A tyrosine on a strand of the target offers a binder two kinds of contact: a backbone to pair with and a ring to rest against. The target is an archaeal HTH bat-type domain-containing protein, and the binder is a nanobody. All structures here, and all verdicts on whether a mutation helps, harms or preserves binding, are computed rather than measured.

Target sequence: MDYTFLVWDVVRMLGSMAGQPHIVMVLVRNSTCKVVELLASKKIEGIFRNVRVGETVSSHLIQLSGRLELSEVNRLGLEAYLIGRSFLWVDAPSCKACKILSRTPAIPRSIIYLKGVGVVFSFLTPGQIATKKIIAMLRDAGLDVEVLNKTVLDLKRMLTRRQTEVLLAAVEMNYFNEPRQVSLADIAERLGLAKSTISRHLRAAMKKLAIDQSLRPIG

Starting nanobody: EVQLVESGGGVVQPGGSLRLSCAASGFTSSSYNNYWYRQAAGIERELIASIFWNGVKIYADSVKGRFTISRDNSENTMYLQMNSLRAEDTGLYYCVKQPYGGGFQIFLAGYGHWGQGTLVTVSS

Folding the sequences together gives this model.
């Protein structure tokens, strides 16, 4: 029996009864990323667009600042694939912190590599009990973990299931195209909802997206 | 066009203080991470202070307790207060402004917009 799996069953039950999700930010001082170190050593610049954290292997989608030649990719010494114009896909062994987080319900939000200092992980947890357990698991594995911040996730800023459905239907039906050939009534008919309900959900979804976008850096 | 201009560098005696400023223009978002780096002659750049989008601050051990990073959101300016300066603090100091998008993102700390640097000399 996987001891970690049994523990997380209990934590899930307690968290779902008691809490709201938390956004947790930790500094792990004795952790680093082999992909980051390799790219930095070869002066390859870019931004990670997505990471799938696996127990043994993690996959990285990197948008490069410039272009790489195939010969440069082959010299990386990792399972790497150049995708189209400026994307690099890299598979590499998961770091210790990533291995541990992959065994928990933690959902990564950001990972920031601070050369000479450590790695800052920001992740979602289902609640305070899960948060404490995740931090304990990291420390029990010998990692030097400092909790930087814990806040409650504001679920009201997330699109609801219905808001998502209405927004996606509007996009799919080309409601936002010029010239517009689709009305709110058409979307309402397709979804089996009143026109006023569609208008309210679409307006709320657009407001949430506008707020979220205004908080994003553009550069 | 995004631009960063550092100021406040100069010559100071050991034990003295300086306050560095980094004025930013051309940014279109209120969410970003800010960093200070320094570079002594013949040495790689060193990350010394970070302030994240949510106000969380992190310092390199070499400056912790002596330096303080801060920012004024209304002035689009960030600062580095340097106290108890030592000869080894001599170097070129750079500010960095790293866009933060709010969704899932992974950053290298050095990724972002860089200033040209301001020189700090601590003469023994």
């Amino acid at each position: 029996m996987d001891y970690t799996f049994l523990v997380w069953d209990v934590v899930r039950m307690l968290g779902s009864m008691a809490g709201q999700p938390h956004i947790v930010m930790v500094l792990v001082r004795n952790s680093t990323c082999k992909v980051v170190e390799l790219l930095a050593s070869k002066k390859i610049e870019g931004i990670f667009r997505n990471v799938r954290v696996g127990e043994t292997v993690s996959s990285h989608l990197i948008q490069l600042s410039g272009r790489l030649e195939l010969s440069e990719v082959n010299r990386l010494g990792l399972e790497a694939y150049l995708i189209g114009r400026s994307f690099l896909w890299v598979d590499a062994p998961s770091c210790k912190a990533c291995k541990i987080l992959s065994r928990t319900p933690a959902i990564p939000r950001s990972i920031i590599y601070l050369k000479g200092v450590g790695v800052v992980f920001s992740f979602l947890t289902p609640g305070q009990i899960a948060t404490k357990k995740i931090i304990a698991m990291l420390r029990d594995a010998g990692l030097d973990v400092e909790v930087l911040n814990k806040t409650v996730l504001d679920l009201k800023r997330m699109l609801t299931r219905r808001q998502t459905e209405v927004l996606l239907a509007a996009v799919e039906m080309n409601y936002f195209n010029e010239p517009r050939q689709v009305s709110l009534a058409d979307i309402a008919e397709r979804l089996g909802l009143a026109k006023s309900t569609i208008s309210r959900h679409l307006r709320a979804a657009m407001k949430k997206l506008a707020i979220d976008q205004s908080l994003r850096p553009i550069g | 066009e995004v631009q960063l201009v550092e100021s406040g560098g100069g010559v100071v005696q050991p034990g003295g203080s300086l306050r560095l400023s980094c004025a930013a223009s051309g940014f279109t978002s209120s969410s970003y991470n800010n960093y200070w780096y320094r570079q002594a002659a013949g040495i790689e750049r060193e990350l010394i202070a970070s302030i994240f989008w949510n106000g969380v601050k992190i310092y390199a051990d070499s400056v912790k307790g002596r330096f303080t990073i801060s920012r004024d959101n209304s002035e689009n300016t960030m600062y580095l207060q340097m106290n108890s300066l030592r000869a080894e603090d001599t170097g070129l100091y750079y500010c960095v402004k790293q866009p933060y998008g709010g969704g899932f993102q992974i950053f290298l700390a050095g990724y972002g917009h860089w200033g040209q640097g301001t020189l700090v000399t601590v003469s023994s």

Numbering is sequential along each chain, with no antibody scheme. The tyrosine is target Y113. In the starting model, the binder's CDR3 runs alongside its strand, with Q105, F107 and A109 forming backbone hydrogen bonds to target R109, I111 and Y113. Binder I106 and L108 lie against target F48 and Y113, while CDR2 covers a hydrophobic patch that includes target M25, I112, L114 and L148. Each candidate is built on and compared with the baseline, the best design so far.

F52->L + Y111->F is computed to be favorable, and both mutations enter the baseline. In CDR2, leucine keeps the old ring's contacts with target M25 and I112 but gives up L114. In CDR3, the ring at 111 loses its hydroxyl and moves from target I47 to E45 and G46. An aliphatic side chain seems sufficient at 52, though neither mutation can be credited alone.

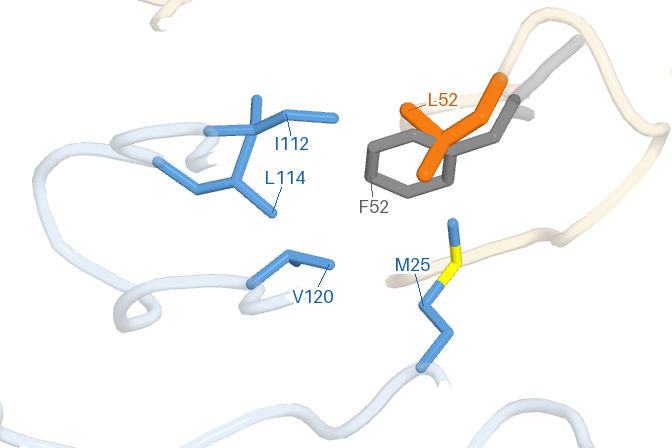
Binder F52->L beside target M25, I112, L114 and V120, with the old side chain gray, the new one orange and target residues blue. Only one of the repeated predictions is pictured each time, with dashes for its possible hydrogen bonds; some don't hold up in repeat predictions, and the text doesn't count them.

W53->H leaves predicted binding about the same, so tryptophan stays. This CDR2 residue only grazes target M25 in the baseline, and histidine does likewise. With so little contact at stake, a smaller, more polar ring probably has little to lose or gain.

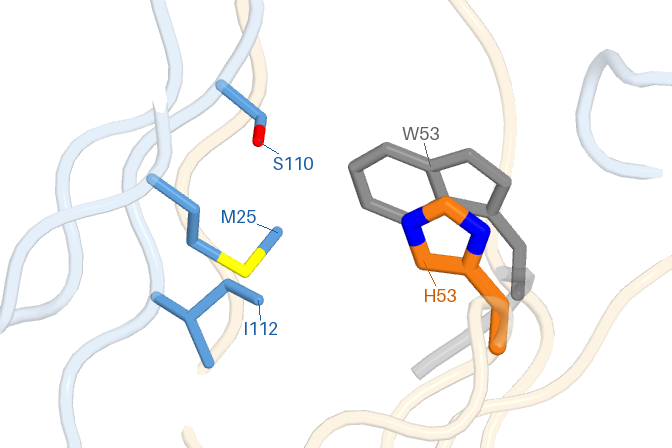
Binder W53->H with target M25, S110 and I112.

S31->N + F111->S is computed to be neutral and is not kept. In CDR1, serine brushes target L215, R216 and P217, whereas asparagine settles against P217. Serine at 111 loses the ring's contacts with target E45 and G46 and finds no lasting replacement. The effects may cancel, or both may be small.

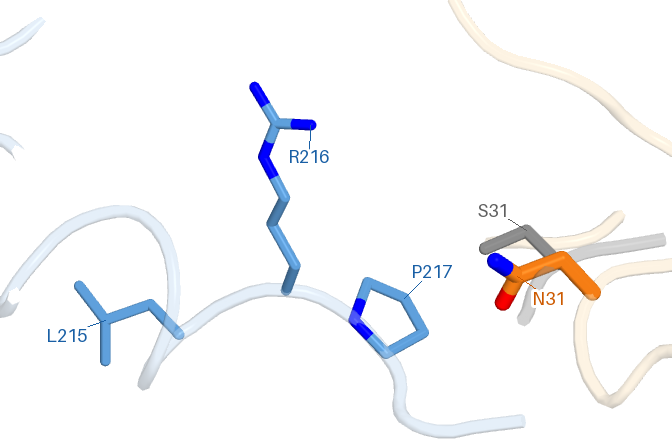
Binder S31->N near target L215, R216 and P217.

With T28->F + I106->W, expected binding is roughly unchanged, and the baseline stands. CDR1 position 28 loses its faint contact with target I218. In CDR3, isoleucine fits among target F48, V51, I111 and Y113, but tryptophan retains only F48. Binder Q105 loses its backbone bond to target R109, and binder V56 and L108 lose some packing, while binder Y59 gains a backbone hydrogen bond to target R29. The bulky indole appears to shift the pose, but the contacts do not explain why this costs so little.

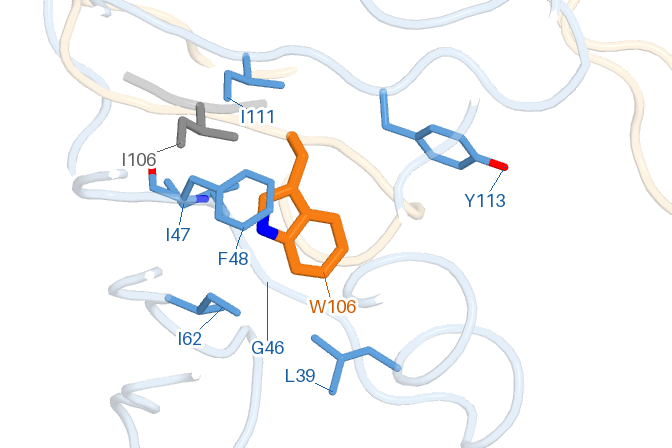
Binder I106->W among target residues including F48, I111 and Y113, with the old binder laid onto the new pose.

The candidate F104->I + F111->A is predicted to match the baseline and is set aside. In CDR3, isoleucine keeps the contacts with target V51 and P108, and a backbone hydrogen bond to target R109 replaces packing there. Alanine at 111 has no stable partner. A smaller hydrophobic residue seems adequate at 104, and the ring at 111 again looks dispensable.

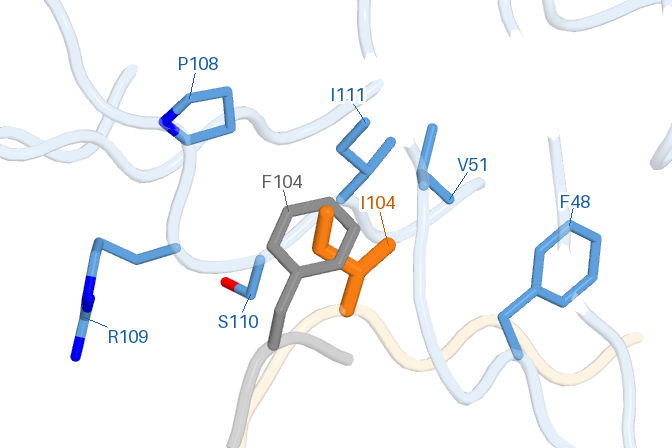
Binder F104->I near target residues including V51, P108 and R109, with the old binder overlaid on the new pose.

V56->H + G102->D is expected to be a weaker binder and is dropped. Histidine in CDR2 preserves valine's contacts with target M25, L148 and N149 and adds a hydrogen bond to the L148 backbone. In CDR3, aspartate rests on target Q213, where glycine only skimmed R216. Elsewhere, binder L52 and N54 gain packing, but binder L108 leaves target Y113. Burying polar groups may cost more than the new contacts repay, though either mutation could be responsible.

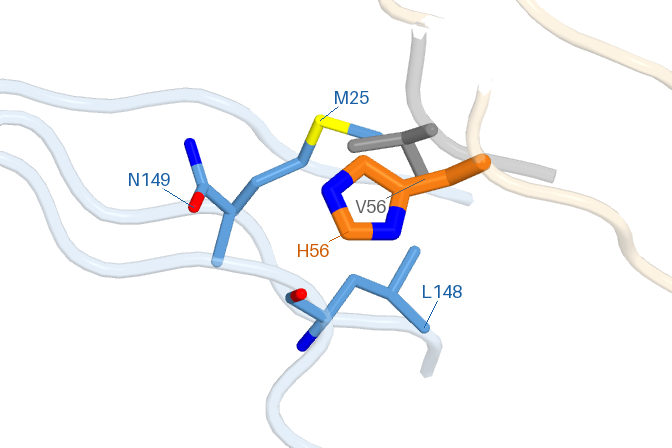
Binder V56->H with target M25, L148 and N149.

F107->L is expected to give a stronger binder, and it joins the baseline. Like phenylalanine, leucine at this CDR3 position lies on target I112 and pairs through its backbone with target I111 and Y113. Nearby, binder L108 trades target F48 and Y113 for A40, and binder F111 loses target G46. The gain belongs to this mutation, although the contacts do not account for it. Leucine may simply fit more easily beside the paired strands.

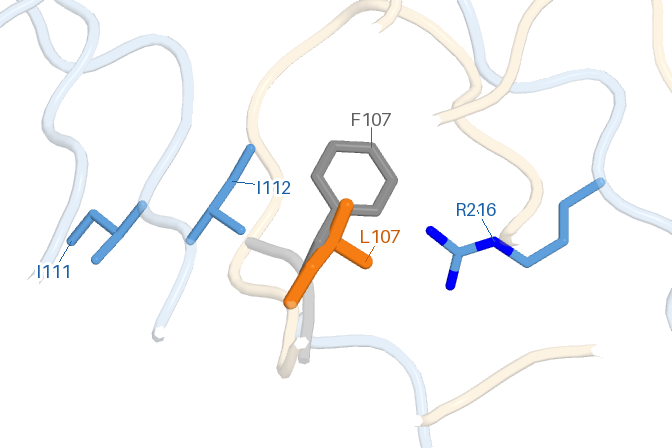
Binder F107->L beside target I111, I112 and R216.

Y35->R + Y59->H is computed to be unfavorable, so both tyrosines remain. Arginine at the end of CDR1 touches target I112 and L114 as lightly as tyrosine does, and also brushes Y113. In CDR2, the H59 backbone bonds to target R29. Binder K64 gains a salt bridge with target E146, but CDR3 pairs differently: F104 and I106 gain backbone bonds, while Q105 loses its bond to target R109 and L107 parts from target I111 and I112. The disturbed pairing plausibly outweighs the additions.

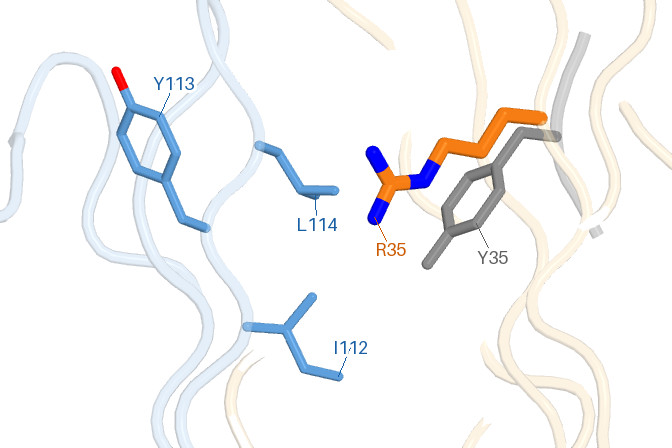
Binder Y35->R with target I112, Y113 and L114.

A weaker binder is expected from I58->T + L108->F, and the baseline holds. In CDR2, threonine keeps isoleucine's contact with target L114 but loses L148. Phenylalanine at 108 stays on target V36 and exchanges A40 for Y113. Thinner hydrophobic cover at 58 is a reasonable explanation, but it cannot be separated from the added bulk at 108.

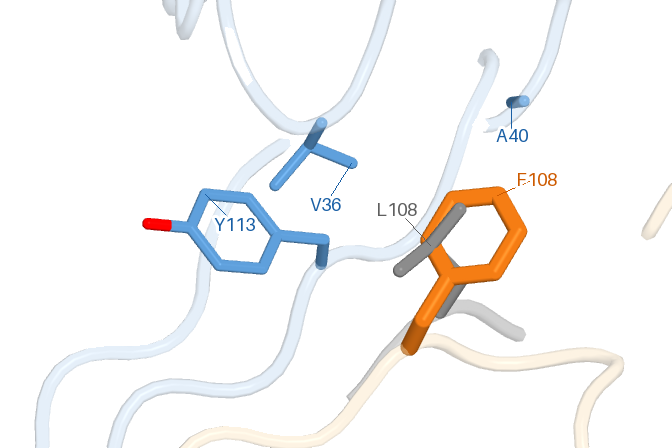
Binder L108->F against target V36, A40 and Y113.

On its own, S31->N makes no appreciable difference to predicted binding and is not adopted. Serine has no persistent partner in this baseline, and asparagine only just reaches target S214, while binder L108 regains target F48. This CDR1 position seems too peripheral for the swap to matter.

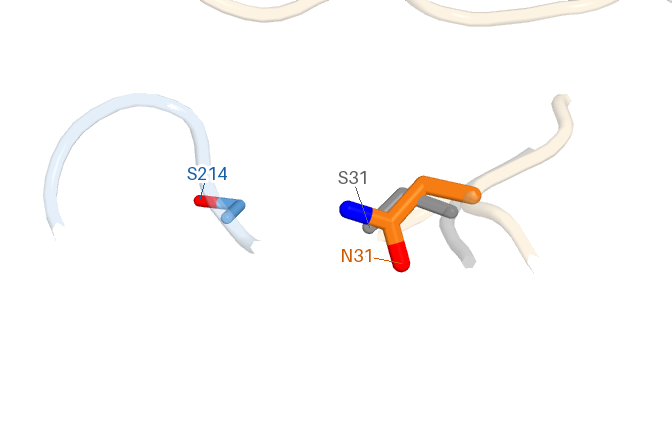
Binder S31->N near target S214.

S50->R + L108->I is computed to be strongly unfavorable and is discarded. The complex cannot be modelled reliably, so the new contacts are unknown. In the baseline, S50 of CDR2 sits just within reach of target L114, and binder L108 lies on target V36 and A40. A long, charged arginine may find no room beside the hydrophobic patch. That looks more disruptive than exchanging leucine for its isomer, but neither mutation is tested alone.

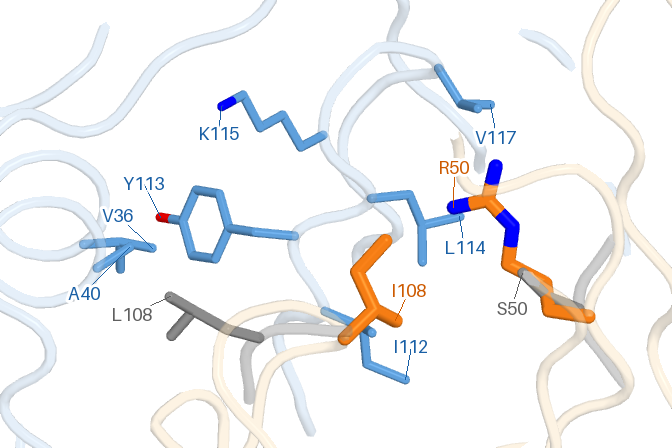
Binder S50->R + L108->I laid onto the earlier design's pose, with target residues including V36, A40 and L114.

For T28->Y + F111->N, predicted binding holds level, and neither mutation is retained. Position 28 stays clear of the target with either side chain. Asparagine at 111 replaces the ring's packing on target A40 and E45 with a hydrogen bond to the G46 backbone. Binder L108 moves from target A40 to F48 and Y113, and binder I106 picks up target N50. A polar contact at 111 appears to serve about as well as a nonpolar one.

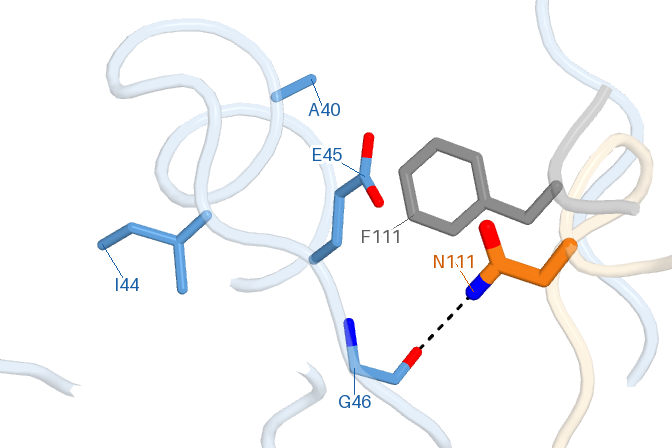
Binder F111->N with target A40, I44, E45 and G46.

L52->I + F111->Q is computed to be neutral, leaving the baseline in place. Isoleucine reaches target M25 and I112, whereas leucine in this baseline rests only on I112. Glutamine, like asparagine, gives up target A40 and E45 for a bond to the G46 backbone, and binder L108 makes the same shift. Position 52 seems to accept either branched aliphatic shape.

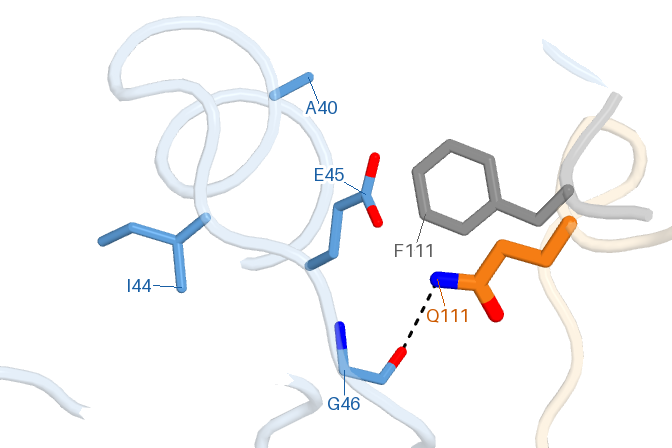
Binder F111->Q beside target A40, I44, E45 and G46.

L107->M is expected to bind about as well as the baseline, so leucine stays. Methionine preserves the backbone bonds to target I111 and Y113 and the contact with I112, while binder L108 swaps target A40 for F48. Together with F107->L, this suggests that an aliphatic or flexible nonpolar chain suits 107 better than a phenyl ring.

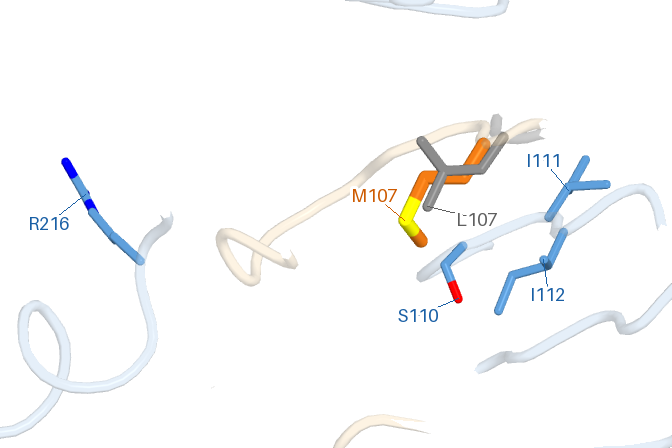
Binder L107->M with target S110, I111, I112 and R216.

G103->F is computed to be unfavorable and is rejected. This CDR3 position has only a glancing contact with target R109 before and after. Binder L108 moves from target A40 to F48 and Y113, as it also does in neutral candidates, and binder F111 regains target G46. The contacts offer no clear cause, but the loop may need glycine's backbone freedom as it approaches the target strand.

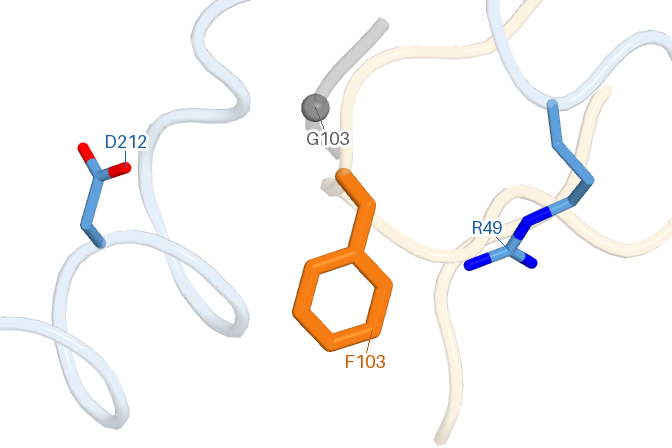
Binder G103->F near target R49 and D212.

The candidate G102->R + L108->V is expected to be a stronger binder and becomes the baseline. Where glycine had no lasting contact, arginine lies against target R216, despite their like charges. Valine keeps target V36 and releases A40, and binder Y100 gains a contact with target S110. Arginines can stack, which may offset their repulsion, and valine's preference for strands may steady CDR3. The share of each mutation is unresolved.

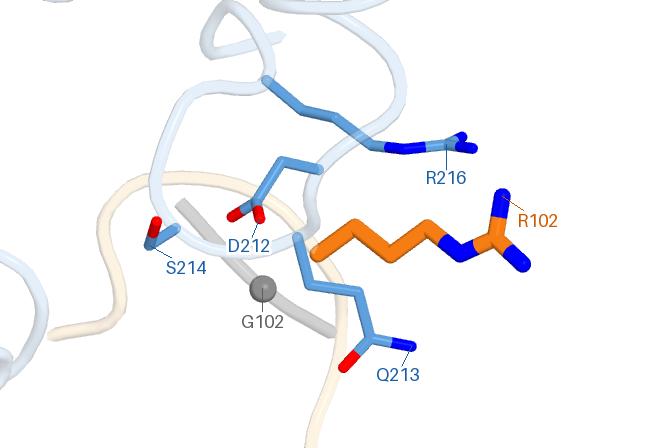
Binder G102->R with target D212, Q213, S214 and R216.

The best design overall carries F52->L + G102->R + F107->L + L108->V + Y111->F. It is expected to be a much stronger binder than the starting nanobody, and its interface is modelled with confidence.

Final sequence: EVQLVESGGGVVQPGGSLRLSCAASGFTSSSYNNYWYRQAAGIERELIASILWNGVKIYADSVKGRFTISRDNSENTMYLQMNSLRAEDTGLYYCVKQPYGRGFQILVAGFGHWGQGTLVTVSS

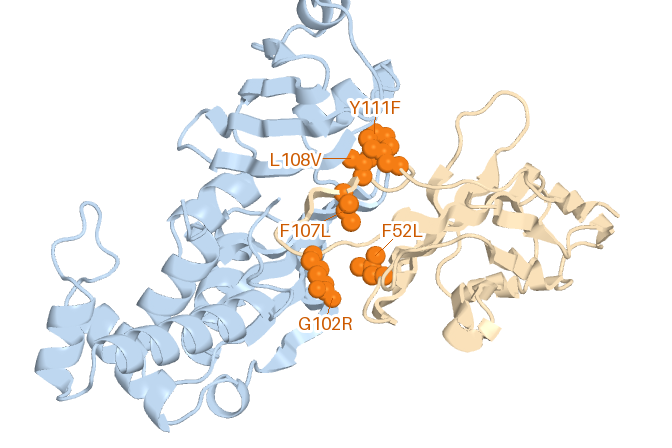
The whole final complex, with the target pale blue, the binder pale orange and side chains that differ from the start as orange spheres.

Against this target, the predictions favor a CDR3 whose backbone at 105, 107 and 109 pairs with target R109, I111 and Y113. Moderately sized nonpolar side chains accompany that pairing: isoleucine at 106 among target F48, V51, I111 and Y113, leucine or methionine at 107 on target I112, and phenylalanine or isoleucine at 104 by target P108. Valine at 108 and arginine at 102 are favored as a pair, with glycine kept at 103.

They also favor hydrophobic CDR2 cover over target M25, I112, L114 and L148, supplied by leucine or isoleucine at 52, valine at 56 and isoleucine at 58. The binder's framework adds L47 on target L114 and a salt bridge from E44 to target K115, both untested by mutation. Binder positions 28, 31, 53 and 111 appear tolerant.

The predictions argue against phenylalanine at 103. Less certainly, since these mutations come in pairs, they disfavor polar replacements at 56 and 58, aspartate at 102, phenylalanine at 108, arginine at 35 with histidine at 59, and above all arginine at 50 with isoleucine at 108.